The target is a bacterial type II toxin-antitoxin system toxin of the RelE/ParE family, and the binder is a 120-residue nanobody, numbered sequentially along its chain. All structures and changes in binding here come from computation, not measurement.

Target sequence: MQWRVAETRKVEKQLRRLPKNIQLIYRGLCDDIEQGGPTPFGWDSRPLKGYEDHYRITLAKKYRVIIHVVSPSIIVVKVAHRKDVYR

Starting design: EVQLAESGGGLVEPGGSLRLSCAASGRLFRYYLMGWGRQAPGKQRELVATILSPSIINYVDSVKGRFTISRDNAKNTVYLQMNSLKPEDTAVYYCNAVDLLNPGAGNESWGQGTQVTVSS

The predicted pose of the binder on its target:
């Protein structure tokens, strides 16, 4: 299965606000998602409570990535610090 | 702090190949920008290849097309496949790790090195 990661315009703005080390780590996550799907090996990826086909992935301890799986696409719909991710 | 252990060095004829390995300790390996540097006698150490992920790989021009860096996150290991070796590749090769999770002074580690000698 070949997975393709896509980002919303909102997420592109969110990414530019993150520290540069976090942006690099995020790109590594996207590579691993494209190879391994929504629960890539070595990442803490969990189903998002109350949502079908959505996962929450921990990024560098303090950040969260929300994805929506529309096979074979994985759409990143939010990237934020954990204190802000559910707002 | 990450600890790094290199292996795979040796003596090889020009045109030959070697594969270097570096085992890294620690649970957060995926957050490390891994790399290889080298230092020839009387020269400054130079970083020759780095890898974070398949889309984030860099080489210096002198090794492009001849060296391939790769990593196995399940085994906490980084590799350097060196093909078409030349006498100028003779150096001690060091594994390098940069901790992206905790940036700042002291986030870089180097291994003890493995000797590569390319001799006609």
């Amino acid at each position: 299965m070949q997975w393709r990661v896509a980002e919303t315009r909102k997420v592109e703005k969110q990414l530019r606000r993150l520290p540069k080390n976090i942006q690099l780590i995020y790109r590594g996550l996207c590579d691993d998602i494209e190879q391994g799907g929504p629960t890539p090996f070595g990442w803490d990826s969990r189903p998002l409570k109350g949502y079908e086909d959505h996962y929450r992935i921990t990024l560098a301890k303090k950040y969260r990535v929300i994805i929506h799986v529309v096979s074979p696409s994985i759409i990143v719909v939010k990237v934020a610090h954990r204190k802000d991710v559910y707002r | 702090e990450v600890q790094l252990a290199e292996s795979g060095g040796g003596l090889v004829e020009p045109g030959g190949s070697l594969r270097l390995s570096c085992a890294a300790s620690g649970r957060l390996f995926r957050y490390y920008l891994m790399g290889w540097g080298r230092q020839a006698p009387g020269k400054q150490r130079e970083l020759v290849a780095t890898i974070l992920s398949p889309s984030i790989i860099n080489y210096v021009d002198s090794v492009k097309g001849r060296f391939t860096i790769s990593r196995d996150n399940a085994k906490n290991t980084v590799y350097l496949q060196m093909n078409s070796l030349k006498p100028e590749d003779t150096a001690v090769y060091y594994c390098n790790a940069v901790d992206l999770l905790n940036p700042g002074a002291g986030n870089e580690s180097w291994g003890q090195g493995t000797q590569v000698t390319v001799s006609s």

The nanobody sits against a helical stretch of the target, from Asn21 to Asp31, and the loops beside it. CDR1 reaches the target's Ile25, Gly42, Trp43 and Ala60, while CDR2 lies along Leu24, Arg27 and Asp31. CDR3 covers Asn21, Leu24, Ile25, Ala60 and Lys61, and framework residue Ala74 touches the target's Phe41. Each variant is compared with the parent, the best design so far.

## Variant 1: S55N and L101D

The binder's Ser55, in CDR2, hydrogen-bonds to the target's Asp31 through both backbone and side chain. Leu101, in CDR3, packs against the target's Ala60 and Lys61. Predicted binding for the double variant seems far weaker than for the parent. No reliable pose emerges. Asparagine may fit Asp31 poorly, or aspartate may be costly where a hydrocarbon side chain packed.

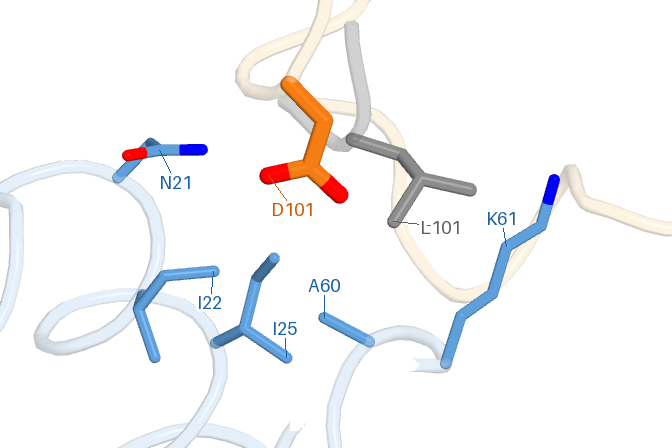
L101D laid onto the parent's pose near the target's Ile25, Ala60 and Lys61, with the old side chain gray, the new one orange and target residues blue. Each close-up shows one of several predicted models, with close polar atoms joined by dashes; only those that persist from model to model count as bonds in the text.

## Variant 2: S55D and I56L

Ser55 bonds to the target's Asp31, and its neighbor Ile56 rests on the target's Arg27. The computed verdict is much worse binding. The placement is uncertain, but putting one carboxylate beside another seems a likelier cause than the modest leucine swap.

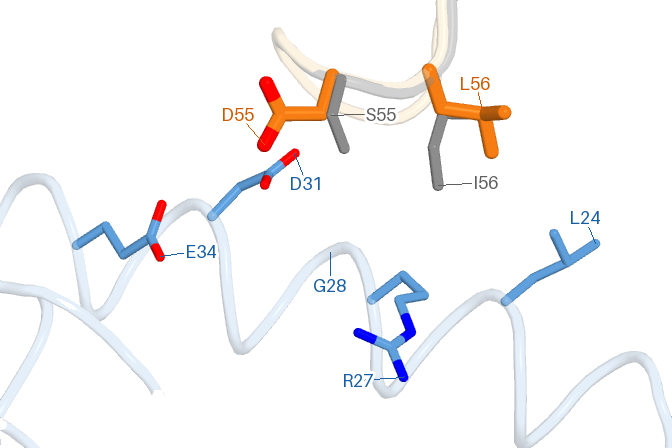
S55D and I56L laid onto the parent's pose near the target's Arg27 and Asp31.

## Variant 3: S55T and L101I

These edits add a methyl at the Asp31-binding Ser55 and move the branch of Leu101, which touches the target's Ala60 and Lys61. Together they render the binder less sticky in the prediction. The complex has no dependable pose, so it is unclear which edit is responsible.

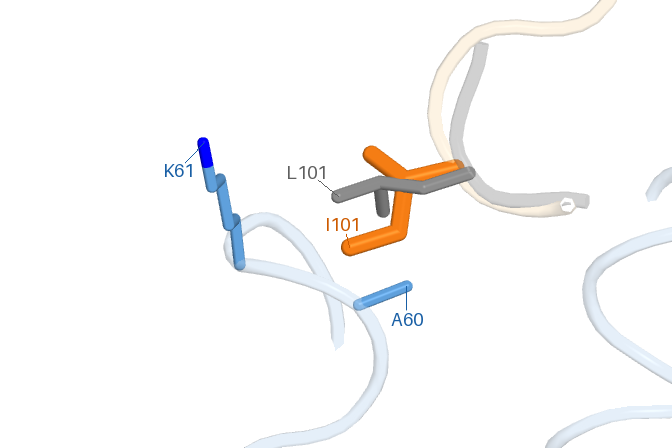
L101I beside the target's Ala60 and Lys61.

## Variant 4: L101A and P103S

In CDR3, Leu101 covers the target's Ala60 and Lys61, and Pro103 lies against its Asn21. The pair of edits is predicted to disfavor binding. The model settles on no clear pose. A shorter side chain and a looser loop could each contribute.

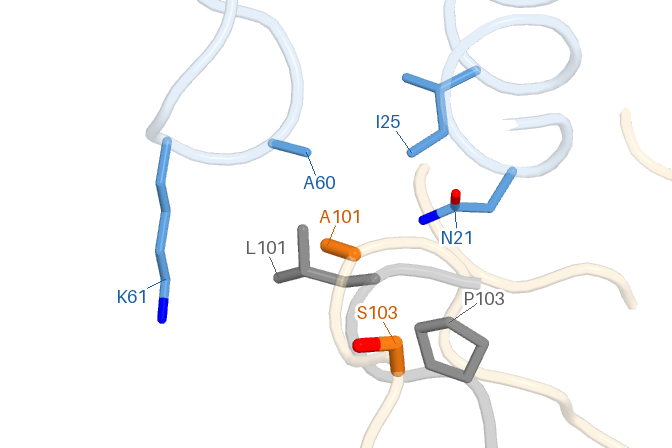
L101A and P103S near the target's Asn21, Ala60 and Lys61.

## Variant 5: P103A

Here only Pro103, the residue against the target's Asn21, changes. Modelled target engagement falls sharply, and the pose is again unreliable. Proline restricts the backbone, so its ring may hold CDR3 in shape as well as supplying a contact.

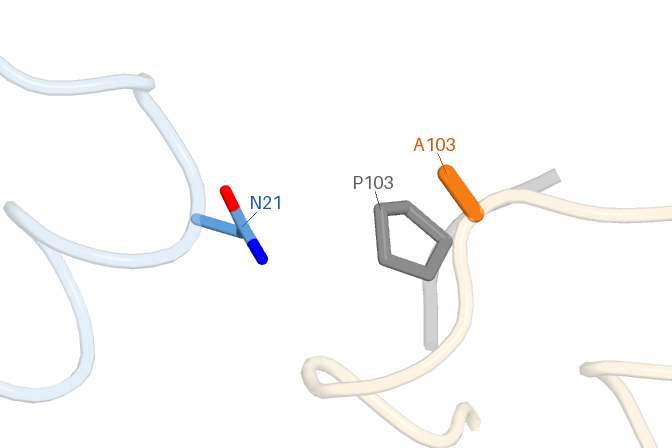
P103A beside the target's Asn21.

## Variant 6: Y31F and L101W

The binder's Tyr31, in CDR1, packs on the target's Ile25, Trp43 and Ala60 and hydrogen-bonds to the Ala60 backbone. Leu101 touches Ala60 and Lys61. Predicted binding seems level with the parent, which is retained.

Phe31 keeps Ile25 and Trp43 but loses Ala60, while Trp101 spreads over Ile25, Leu59 and Ala60. The binder's Arg30 trades its hydrogen bond to Gly42 for a salt bridge with Asp32, Asn102 bonds to Lys61, and Ala74 leaves Phe41. Gains and losses plausibly cancel.

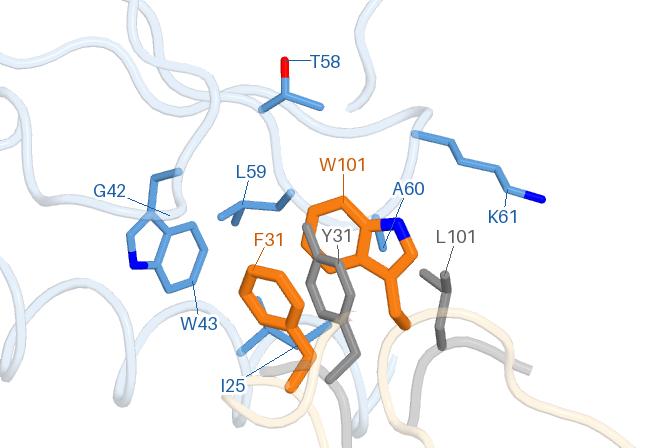
Y31F and L101W among the target's Ile25, Trp43, Leu59 and Ala60.

## Variant 7: R30E and S53P

Arg30, in CDR1, packs on the target's Gly42 and Trp43 and bonds to the Gly42 backbone. Ser53, in CDR2, touches and hydrogen-bonds to Asp31. The computed verdict is a large loss of binding, without a trustworthy pose. Glutamate brings negative charge toward the target's acidic Asp31 and Asp32, and proline removes a hydrogen-bond donor. Either could be responsible.

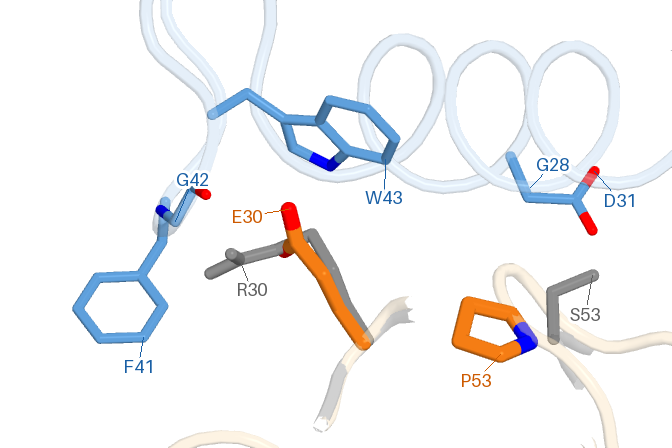
R30E and S53P laid onto the parent's pose near the target's Asp31, Gly42 and Trp43.

## Variant 8: S53D and P103M

Ser53 bonds to the target's Asp31, and Pro103 meets its Asn21. Replacing both is expected to make the binder far less sticky. No firm placement results. Repulsion from Asp31 is plausible, though losing this proline was already costly by itself.

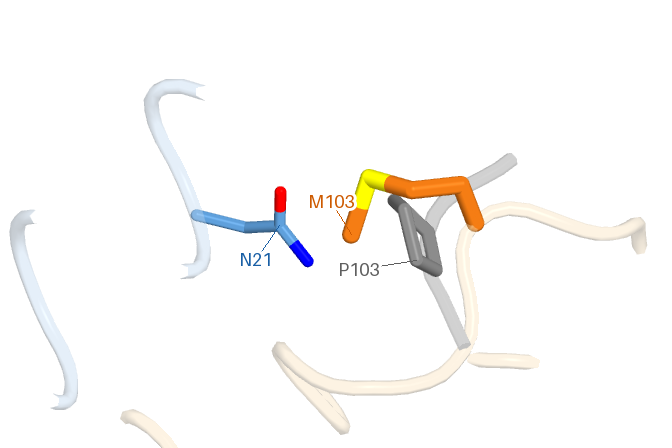
P103M laid onto the parent's pose beside the target's Asn21.

## Variant 9: S55Y

Tyrosine replaces the serine that bonds twice to the target's Asp31. The edit strongly disfavors predicted binding and leaves the pose unresolved. Tyrosine has a hydroxyl too, but probably holds it too far from the backbone to make the same bond.

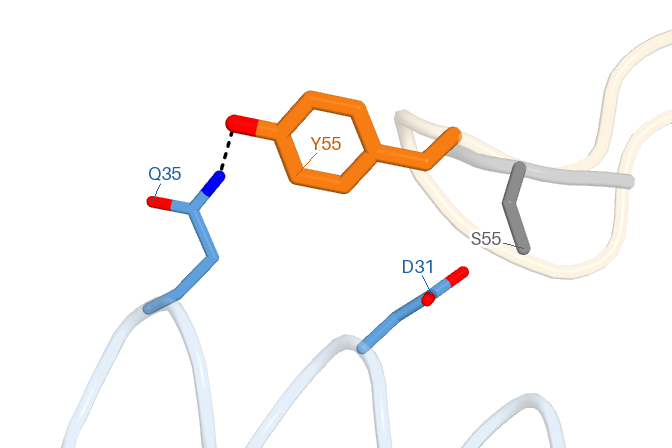
S55Y near the target's Asp31 and Gln35.

## Variant 10: S53K

Lysine replaces Ser53, which sits directly against the target's Asp31. Modelled engagement is greatly reduced, with no convincing pose. Although the charge complements Asp31, the position likely lacks room for a long side chain.

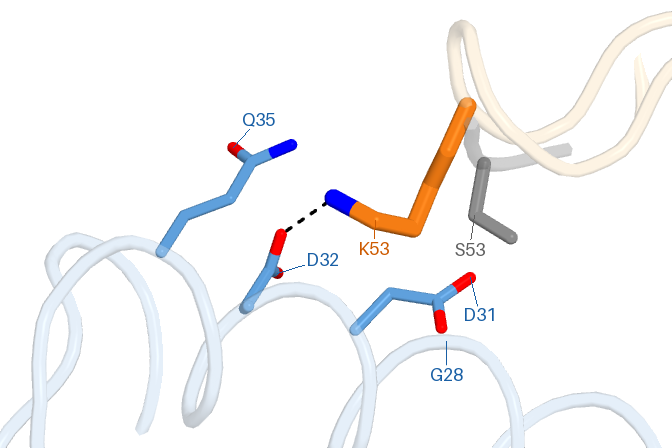
S53K near the target's Gly28, Asp31 and Asp32.

## Variant 11: Y32R and L52F

The binder's Tyr32, in CDR1, has no steady target contact, while Leu52, in CDR2, packs on the target's Leu24. Predicted binding seems stronger, and this variant becomes the parent.

Phe52 reaches Leu24, Ile25 and Gly28, while Arg32 makes no lasting contact. The binder's Arg30 leaves Gly42 and forms a salt bridge with the target's Asp32. Glycine leaves space on a helix that a flat ring can cover, which may explain the gain, though neither edit is tested alone.

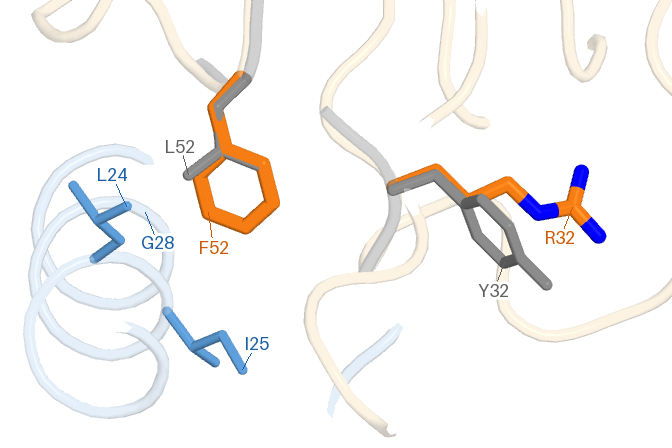
L52F and Y32R with the target's Leu24, Ile25 and Gly28.

## Variant 12: Y31F

In this parent, Tyr31 packs on the target's Ile25, Trp43 and Ala60. The computed verdict on removing its hydroxyl is weaker binding. Phe31 again loses Ala60, and Ala74 slips off the target's Phe41, although Ile56 gains Leu24. The hydroxyl seems to extend the ring's reach to Ala60, a loss that Trp101 may have offset in variant 6.

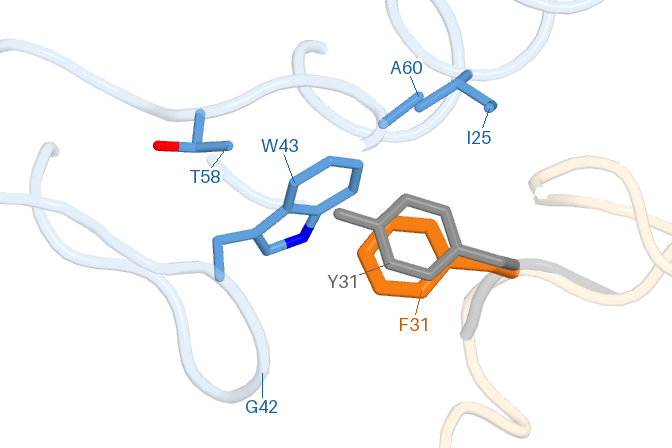
Y31F among the target's Ile25, Trp43 and Ala60.

## Variant 13: P54R

Pro54, in CDR2, rests on the target's Asp31. Arginine here renders the binder stickier in the prediction, and the edit is carried forward. Arg54 only grazes Asp31, Glu34 and Gln35, while Ile56 gains contact with Leu24. Such light contacts explain little, but positive charge near this acidic patch may help.

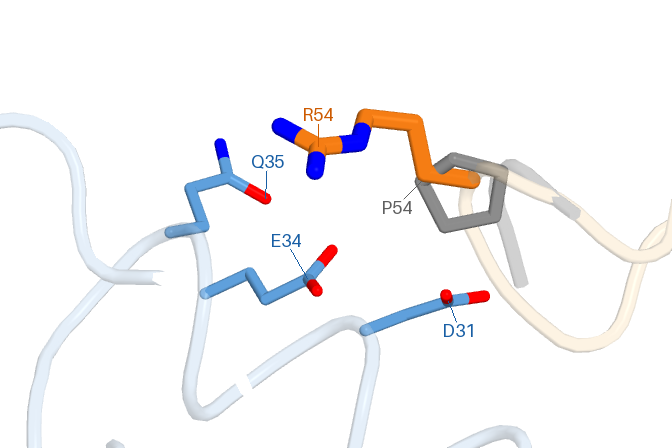
P54R near the target's Asp31, Glu34 and Gln35.

## Variant 14: S53F

Phenylalanine replaces the serine that touches and bonds to the target's Asp31. The edit heavily disfavors modelled binding, and no credible pose is found. Proline, aspartate, lysine and phenylalanine here all accompany large losses, suggesting a tight site suited to a small hydrogen-bond donor.

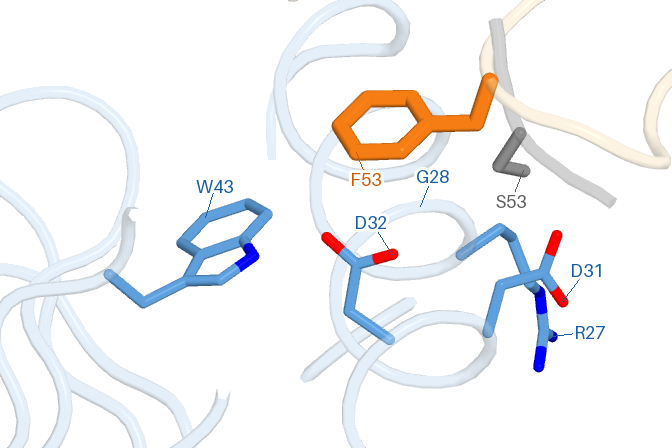
S53F near the target's Gly28, Asp31 and Trp43.

## Variant 15: S55T and V98N

Ser55 makes two hydrogen bonds to the target's Asp31, and Val98, in CDR3, has no steady target contact. Predicted engagement improves, and both edits pass into the parent.

Thr55 keeps both bonds and adds packing on Asp31, while Asn98 stays clear of the target. Ser53 now touches Gly28, and Arg54 forms a salt bridge with Asp31. Threonine may tighten the fit while preserving the hydroxyl, though an indirect effect of Asn98 is possible. This casts suspicion on L101I in variant 3, but the parents differ.

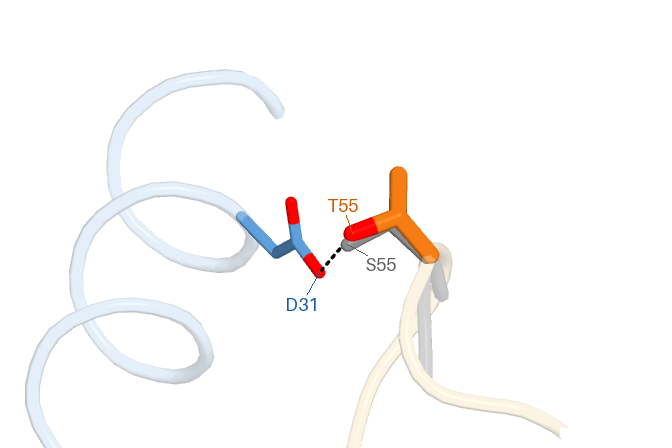
S55T against the target's Asp31.

## Variant 16: R30F

The binder's Arg30 now pairs with the target's Asp32 and packs on Trp43. Predicted binding with phenylalanine seems far weaker than for the parent. Phe30 touches Gly42 and Trp43 but cannot form the salt bridge. Ser53 also loses Gly28, and framework Asn73 loses Phe41. Aromatic packing apparently cannot replace arginine's polar interactions.

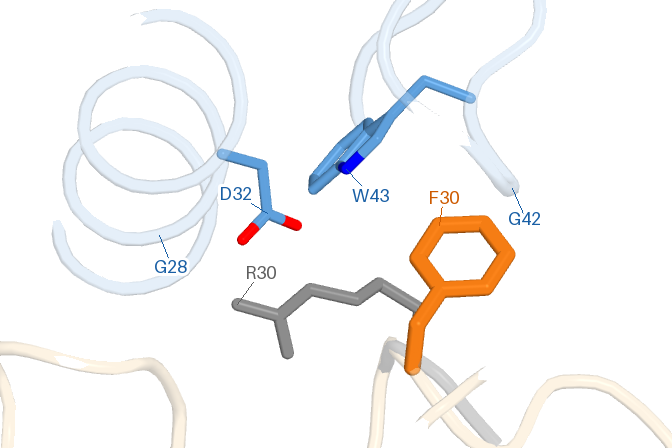
R30F near the target's Asp32, Gly42 and Trp43.

## Variant 17: A105S

Ala105, in CDR3, makes no steady contact with the target. The computed verdict is essentially unchanged binding, so the parent stands. Ser105 also stays out of contact, probably leaving its hydroxyl nothing to contribute.

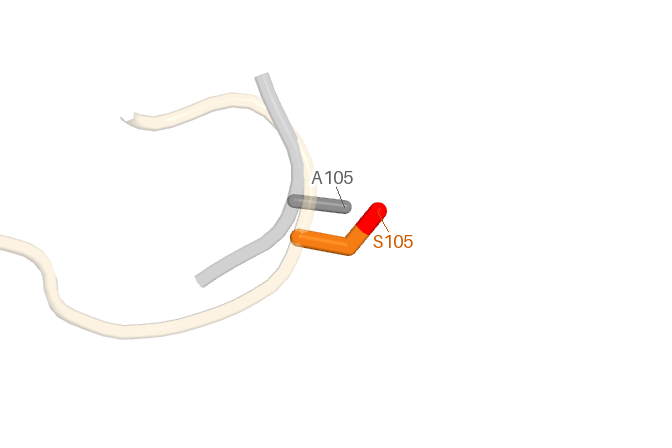
A105S, with no target residue close enough to draw.

## What this target wants

The best design is variant 15, carrying Y32R, L52F, P54R, S55T and V98N. It is predicted to bind far better than the start, with a confidently modelled interface.

Final design: EVQLAESGGGLVEPGGSLRLSCAASGRLFRYRLMGWGRQAPGKQRELVATIFSRTIINYVDSVKGRFTISRDNAKNTVYLQMNSLKPEDTAVYYCNANDLLNPGAGNESWGQGTQVTVSS

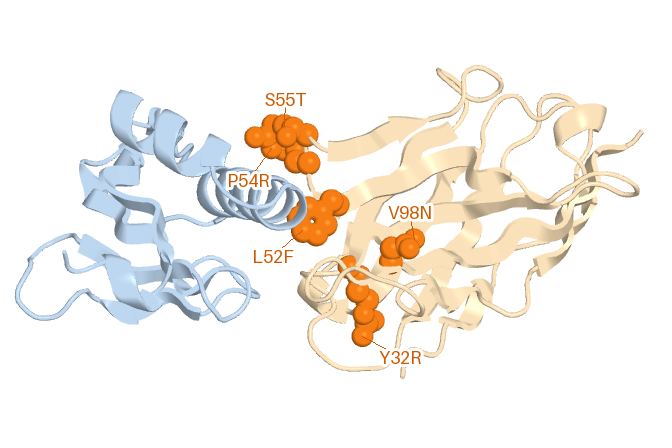
The final complex, with the target pale blue, the binder pale orange and side chains that differ from the start as orange spheres.

The predictions favor small hydroxyl side chains at the target's Asp31, supplied by the binder's Ser53 and Thr55. They also favor arginines on either side: Arg30 pairs with the target's Asp32, and Arg54 with Asp31 and Glu34.

Along the target's Leu24, Ile25 and Gly28, the favored design presents a nonpolar surface made of Phe52, Ile56 and Leu100. Tyr31 spans Ile25, Trp43 and Ala60 and is preferred with its hydroxyl. In CDR3, the predictions favor keeping Pro103 against Asn21 and leucine at 101 against Ala60, where tryptophan may also be tolerated. The binder's Arg32 and Asn98 accompany gains but have no demonstrated role.

The predictions argue against long or bulky side chains at binder positions 53 and 55, and against replacing Arg30 or Pro103. Negative charge facing the target's acidic patch also looks unfavorable, although that evidence comes only from paired edits.